# Side-chain changes in a minibinder against DgcQ

The starting design was a helical minibinder of 93 residues, modelled against the putative diguanylate cyclase DgcQ of Comamonas thiooxydans. All structures and effects on binding were computed, and none was measured.

Target sequence: MSVLACDIDHFKRINDAWGHERGDMVLQLVSSTLKNNLREHDLVARLGGEEFVLLLADITLREAELIAQRIQRDLGSKNTVLPTGPKLTMSFGISSITKPSQFEQAMKEADQLLYQAKNAGRDRVHVSGVFYPDISVDIHQQWNRPAI

Starting design: SSSLAEQQRKLRKIVLKIPDPDFAEEMARKLEKMLEEYNKSEESKVAEIAGLFLLAYLAKRRGKEEELEELEEFGEEIGAEEFLKYVRRIMRQ

Here is the predicted structure of the unmutated complex.
Amino acid sequence: MSVLACDIDHFKRINDAWGHERGDMVLQLVSSTLKNNLREHDLVARLGGEEFVLLLADITLREAELIAQRIQRDLGSKNTVLPTGPKLTMSFGISSITKPSQFEQAMKEADQLLYQAKNAGRDRVHVSGVFYPDISVDIHQQWNRPAI
Amino acid sequence: SSSLAEQQRKLRKIVLKIPDPDFAEEMARKLEKMLEEYNKSEESKVAEIAGLFLLAYLAKRRGKEEELEELEEFGEEIGAEEFLKYVRRIMRQ
């Protein structure tokens, strides 16, 4: 099982610039996009205003990374809510569970990876077991790497 | 002991307390199915039980101590020992 912790990038700025009605439309678009990428045994929960967690059944870390990247593409292509604003993106942290006893640790690790992804420039996926040598490294380095 | 239908009804009642009703209904349906499989098997798959852990995590994060107590009682009723260890640990945090 894979755990995906994710956040809507710059959600406060969206609310500040476009108002809470538009922010709610963004939340609805994100929620539907997440749900459209889930299978029957997968779970999604909203943890807070702009935070979500996905539990992906029988999915490897690599497969979970591909799913997160598909969600990012879907958000970019379906963003009719902010037609003149910045790109709507999300950041992801991905960990794994092989035993029920690992749940708390896996949640903490996914959150830590999400925090690193946000500090590295947002609009990206960080995965357990991958070393990220400089979290302040710009987007150009990520553009030159496969998403896996 | 309680019947599967009674267990499913209790679990649905707890799940529907989650904010965001679209996610709550989908989770309720999936966890009702999980209980059916749990009662048929001596072994639980991580995927089948992970939803209970997520419910407890959400309840703790929202400061819902009464929901954690309900989840503890539920875990005792169905004999979910690893889930009980988790719930009891986070209740003391």

The binder's third helix lay across target strand residues Ala45 and Leu55 and neighbouring Leu47, Pro100 and Phe103. A loop and the second helix covered target Ser31, Lys35 and Leu43, while the fifth helix reached target Glu104. Each candidate was built on, and compared with, the best design so far, termed the parent.

## 1. M27N

Binder Met27, in the second helix, rested on target Ala45. Changing it to asparagine enhanced predicted binding, and M27N was carried forward. Asn27 lay against target Leu43 and hydrogen-bonded to the Val44 backbone, while binder Asp22 gained a bond to target Ser31. The short amide probably suited the exposed strand backbone.

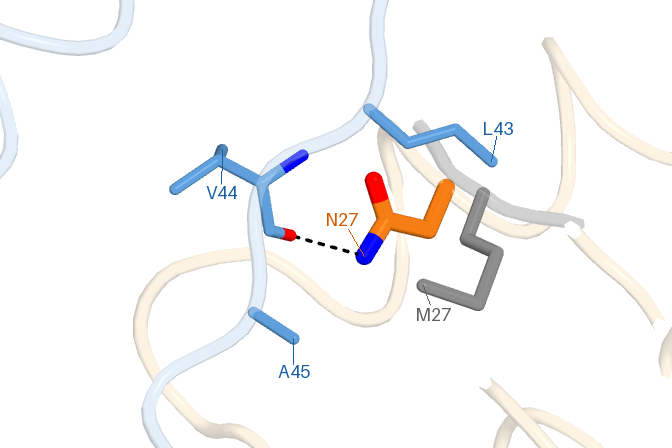
M27N beside target Leu43, Val44 and Ala45, with the old side chain gray, the new one orange and target residues blue. The close-ups each come from a single predicted structure, whose polar contacts are dashed; the text goes by what most predictions agree on, which may be fewer bonds.

## 2. L54Q

Binder Leu54, in the third helix, contacted target Ala45, Val53, Leu55 and Phe103. Grafting L54Q onto the parent greatly loosened its modelled grip. Glutamine kept only Leu55 and Phe103, and its amide was probably costly to bury in this hydrophobic patch.

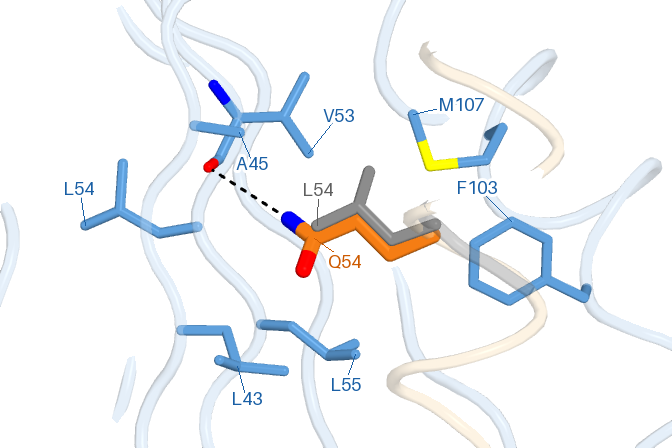
L54Q with target Ala45, Val53, Leu55 and Phe103.

## 3. R61I

Binder Arg61, further along that helix, touched target Leu47, hydrogen-bonded to its backbone and formed a salt bridge with Glu51. In silico, R61I looked like a wash, and the parent stood. Isoleucine retained only the packing on Leu47, suggesting that the polar contacts added little net benefit.

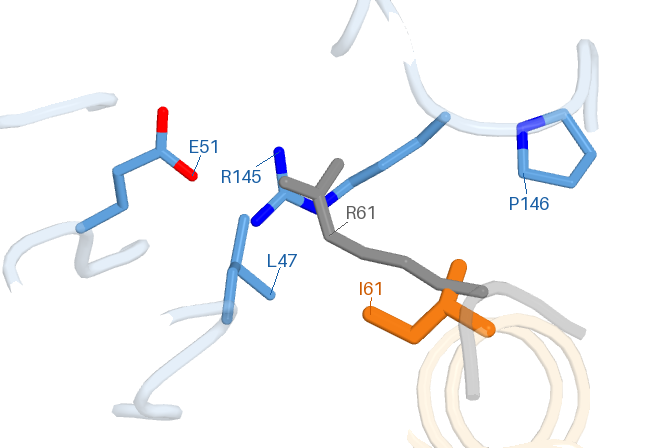
R61I with target Leu47 and Glu51.

## 4. F23Y and N27L

Binder Phe23 reached from its loop to target Ser31, Lys35, Val44, Ala45, Arg46 and Phe52, and binder Asn27 bonded to the Val44 backbone. Predicted binding was diminished by F23Y with N27L. Tyrosine hydrogen-bonded to Ser31 but left Ala45 and Phe52, while leucine only grazed target Leu43 and could not replace the backbone bond. This candidate alone could not separate the effects.

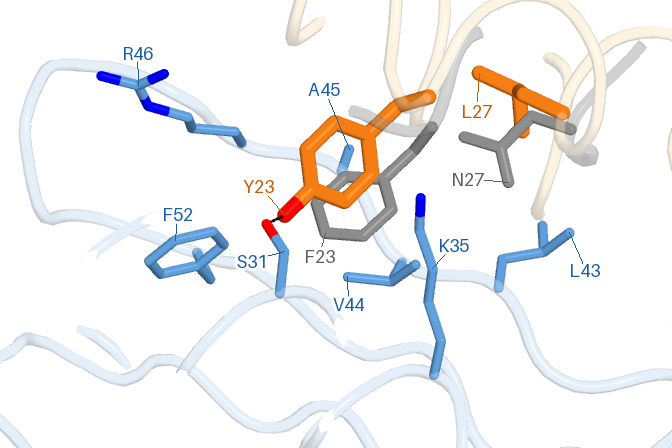
F23Y and N27L with target Ser31, Lys35, Leu43, Val44 and Phe52.

## 5. L58N and Y86F

Binder Leu58, in the third helix, met target Ala45, and binder Tyr86, in the fifth, met Phe103 and Glu104. Introducing L58N and Y86F sharply weakened the computed hold. Asn58 shifted to target Leu47, and Phe86 kept only Phe103. Added polarity near the hydrophobic patch or loss of the tyrosine hydroxyl could have been responsible.

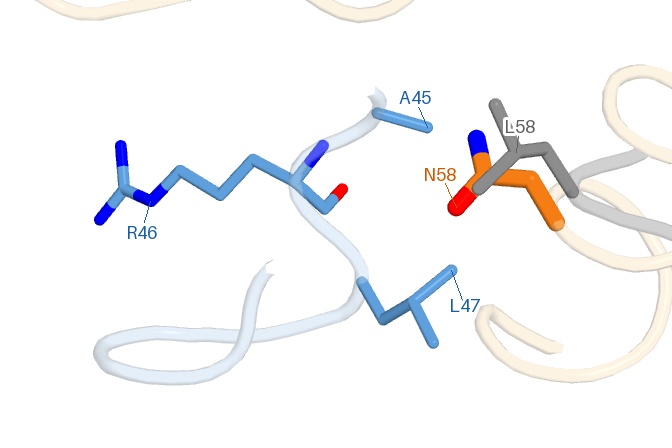
L58N with target Ala45, Arg46 and Leu47.

## 6. M34Q and R61S

Binder Met34, in the second helix, lay on target His41 and Leu43, while binder Arg61 engaged Leu47 and Glu51. The predictions put M34Q with R61S about level with the parent, which was retained. Gln34 merely brushed Leu43 and Ser61 had no stable contact, so neither original side chain seemed essential.

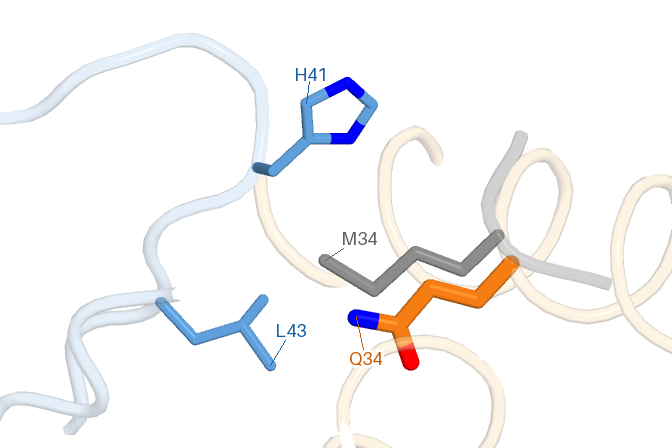
M34Q with target His41 and Leu43.

## 7. F23Y

Here the change at binder Phe23, which sat between target Ser31 and Phe52, was examined alone. Predicted binding was essentially unaffected, and F23Y was not adopted. Tyrosine kept target Val44, Ala45 and Phe52 and bonded to the Ser31 backbone. Either ring apparently fitted, implicating N27L, or the combination, in candidate 4.

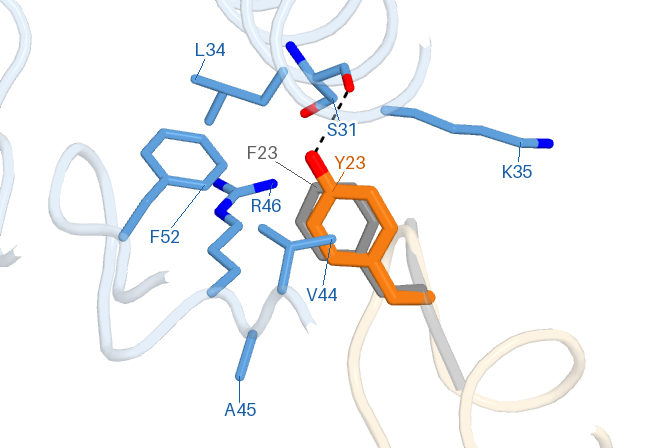
F23Y with target Ser31, Val44, Ala45 and Phe52.

## 8. N27D and M34K

Binder Asn27 and Met34 both touched target Leu43, with Asn27 also bonding to the Val44 backbone. Grafting on N27D and M34K loosened the predicted grip considerably. Asp27 hardly reached Leu43 or Val44, and Lys34 only skimmed target His41. Aspartate lacks asparagine's hydrogen-bond donor, and either new charge may have been unwelcome near Leu43.

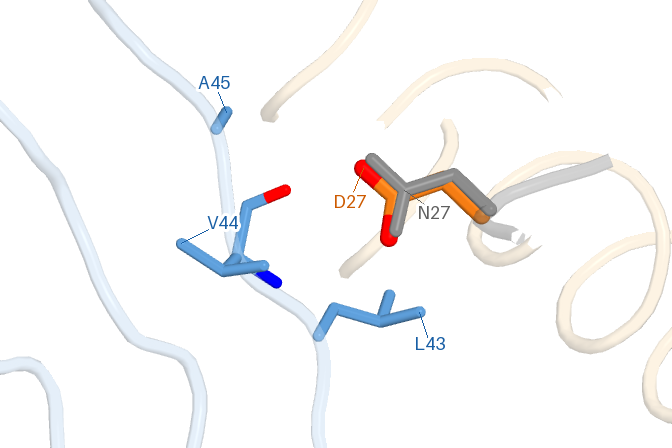
N27D with target Leu43, Val44 and Ala45.

## 9. N27Y and G51A

Binder Asn27 met target Leu43 and Val44, while binder Gly51, in the third helix, scarcely touched Leu43 and Leu55. In the model, N27Y with G51A was neither upgrade nor downgrade, and the parent remained. Tyr27 lay on Leu43 without the backbone bond, and Ala51 stayed marginal. A new salt bridge from binder Asp20 to target Arg46 may have compensated; the bond was apparently replaceable.

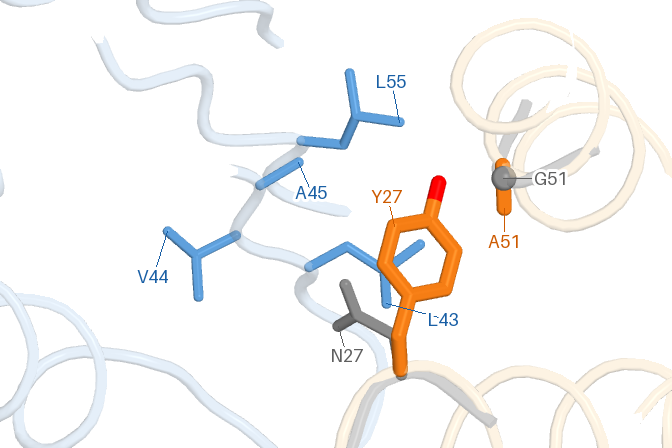
N27Y and G51A with target Leu43, Val44 and Leu55.

## 10. F23Y and L54N

Binder Phe23 occupied the site by target Phe52, and binder Leu54 the patch around Val53 and Leu55. Predicted binding was severely diminished by F23Y with L54N. The complex could not be modelled reliably, leaving no contacts to interpret. Since F23Y alone was neutral, the polar residue at position 54 was the likelier cause.

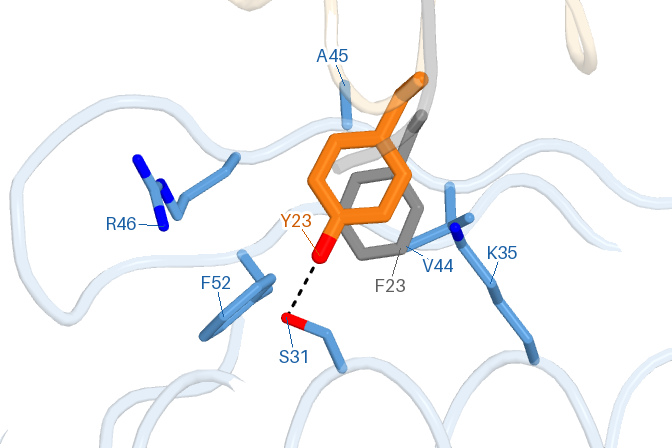
F23Y with target Ser31, Lys35, Val44 and Phe52.

## 11. V46N and I49E

Early in the third helix, binder Val46 touched target Met1, Ile97, Thr98 and Lys99, and binder Ile49 touched Pro100. Adding V46N and I49E improved the modelled grip, and this candidate became the parent. Both new residues rested on Pro100, and binder Phe53 gained target Ser101. Polar side chains may suit this loop's edge, although the contacts did not clearly explain the gain.

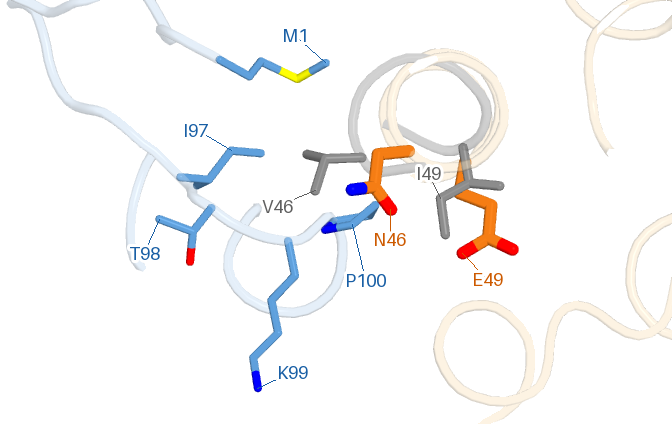
V46N and I49E with target Met1, Ile97, Thr98, Lys99 and Pro100.

## 12. G51I and R89Y

Binder Gly51 lay just within reach of target Leu43 and Leu55, and binder Arg89, in the fifth helix, formed a salt bridge with Glu104. In silico, G51I with R89Y looked like a major downgrade. Ile51 pressed on Leu43, binder Leu54 lost target Ala45, and Tyr89 only grazed Glu104. Crowding, the lost salt bridge or both could account for this.

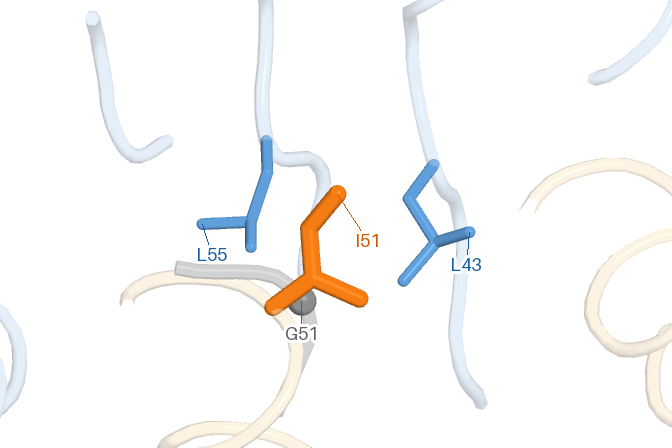
G51I with target Leu43 and Leu55.

## 13. E43R and F53A

In the third helix, binder Glu43 lay against target Asp58, and binder Phe53 covered Pro100, Ser101 and Phe103. Predicted binding was enhanced by E43R with F53A, and both were carried forward. Arg43 formed a salt bridge with Asp58, replacing a pairing of like charges. Ala53 kept only Phe103, but binder Ala50 and Leu54 gained target Leu55 and Val53, respectively. Better charge matching or closer seating could have helped; neither change was tested alone.

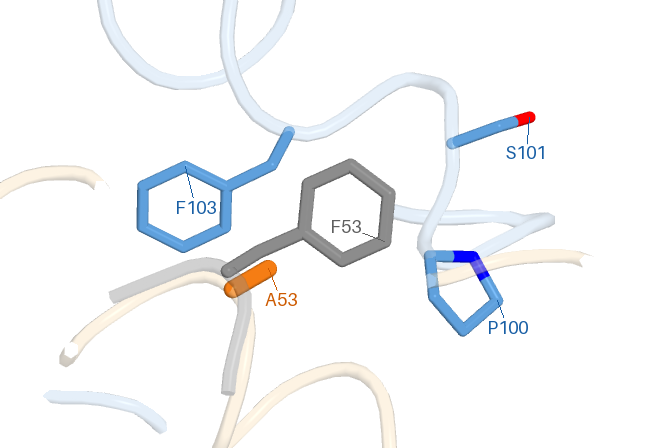
F53A with target Pro100, Ser101 and Phe103.

## 14. R61Q

Binder Arg61 still engaged target Leu47 and Glu51. Grafting on R61Q left the predicted grip about the same, so arginine stayed. Glutamine made only glancing contact with Leu47, again suggesting that this position contributed little.

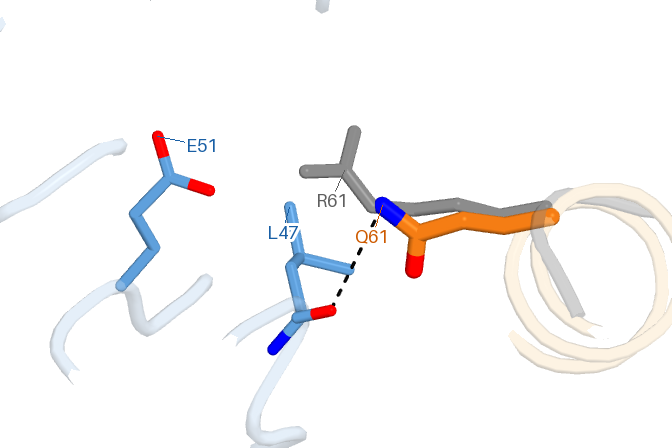
R61Q with target Leu47 and Glu51.

## 15. E26A and A53D

Binder Glu26, in the second helix, touched target Lys35, and binder Ala53 touched Phe103. Computationally, E26A with A53D fell far below the parent. Ala26 made no lasting contact, Asp53 remained against Phe103, and binder Glu82 lost target Lys99 and its bond to the Ser101 backbone. A carboxylate against an aromatic ring was plausibly unfavorable, though removing the acid near Lys35 may also have mattered.

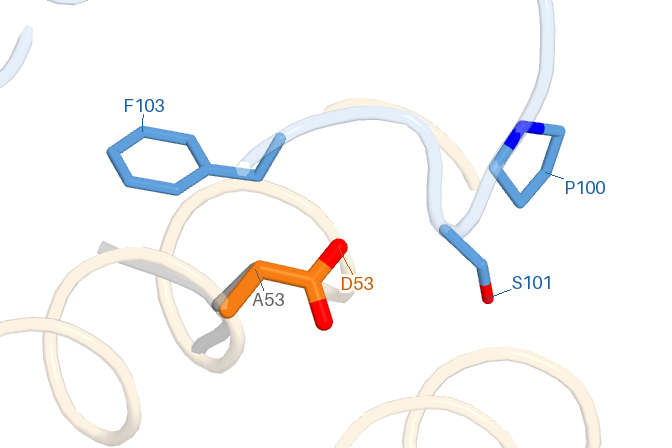
A53D with target Pro100, Ser101 and Phe103.

## 16. L54S

Binder Leu54 contacted target Ala45, Val53, Leu55 and Phe103. Changing it to serine diminished predicted binding. Ser54 reached only Phe103, presumably leaving the patch underfilled. Like glutamine and asparagine, it lacked leucine's hydrophobic bulk.

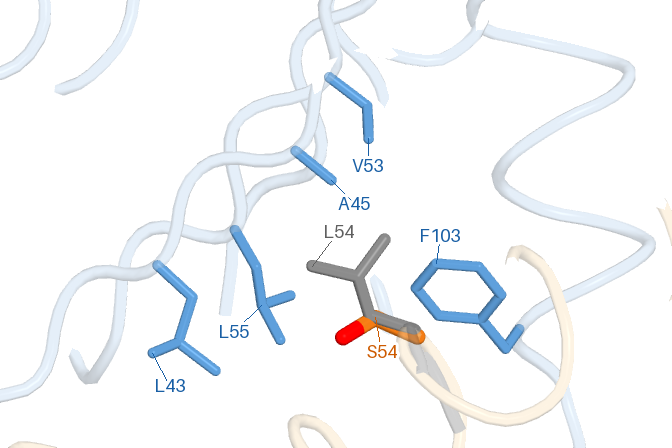
L54S with target Ala45, Val53, Leu55 and Phe103.

## The final design and the target's preferences

Candidate 13, carrying M27N, E43R, V46N, I49E and F53A, was the best overall. It had a confidently modelled interface and was predicted to bind far better than the starting design.

Final design: SSSLAEQQRKLRKIVLKIPDPDFAEENARKLEKMLEEYNKSERSKNAEEAGLALLAYLAKRRGKEEELEELEEFGEEIGAEEFLKYVRRIMRQ

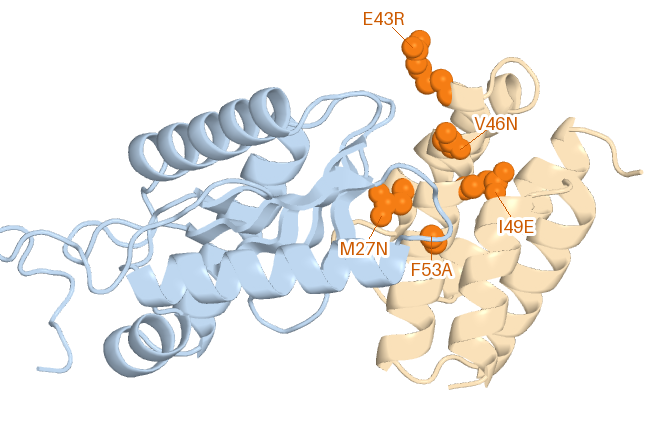
The final complex, with the target pale blue, the binder pale orange and side chains differing from the start as orange spheres.

The predictions most clearly favored leucine at binder position 54, against target Ala45, Val53, Leu55 and Phe103. They accepted either phenylalanine or tyrosine at binder position 23 and favored asparagine over methionine at 27, beside the target Val44 backbone. In paired changes, they favored arginine at binder position 43, facing target Asp58, with alanine at 53, and polar residues at 46 and 49 by target Pro100. Binder position 61 tolerated every replacement tried.

Polar residues at binder position 54 were consistently disfavored. On the weaker evidence of pairs, the predictions also argued against aspartate at 27 or 53, leucine at 27, lysine at 34 and a bulky residue at 51, and favored keeping binder Glu26, Leu58, Tyr86 and Arg89, the last paired with target Glu104.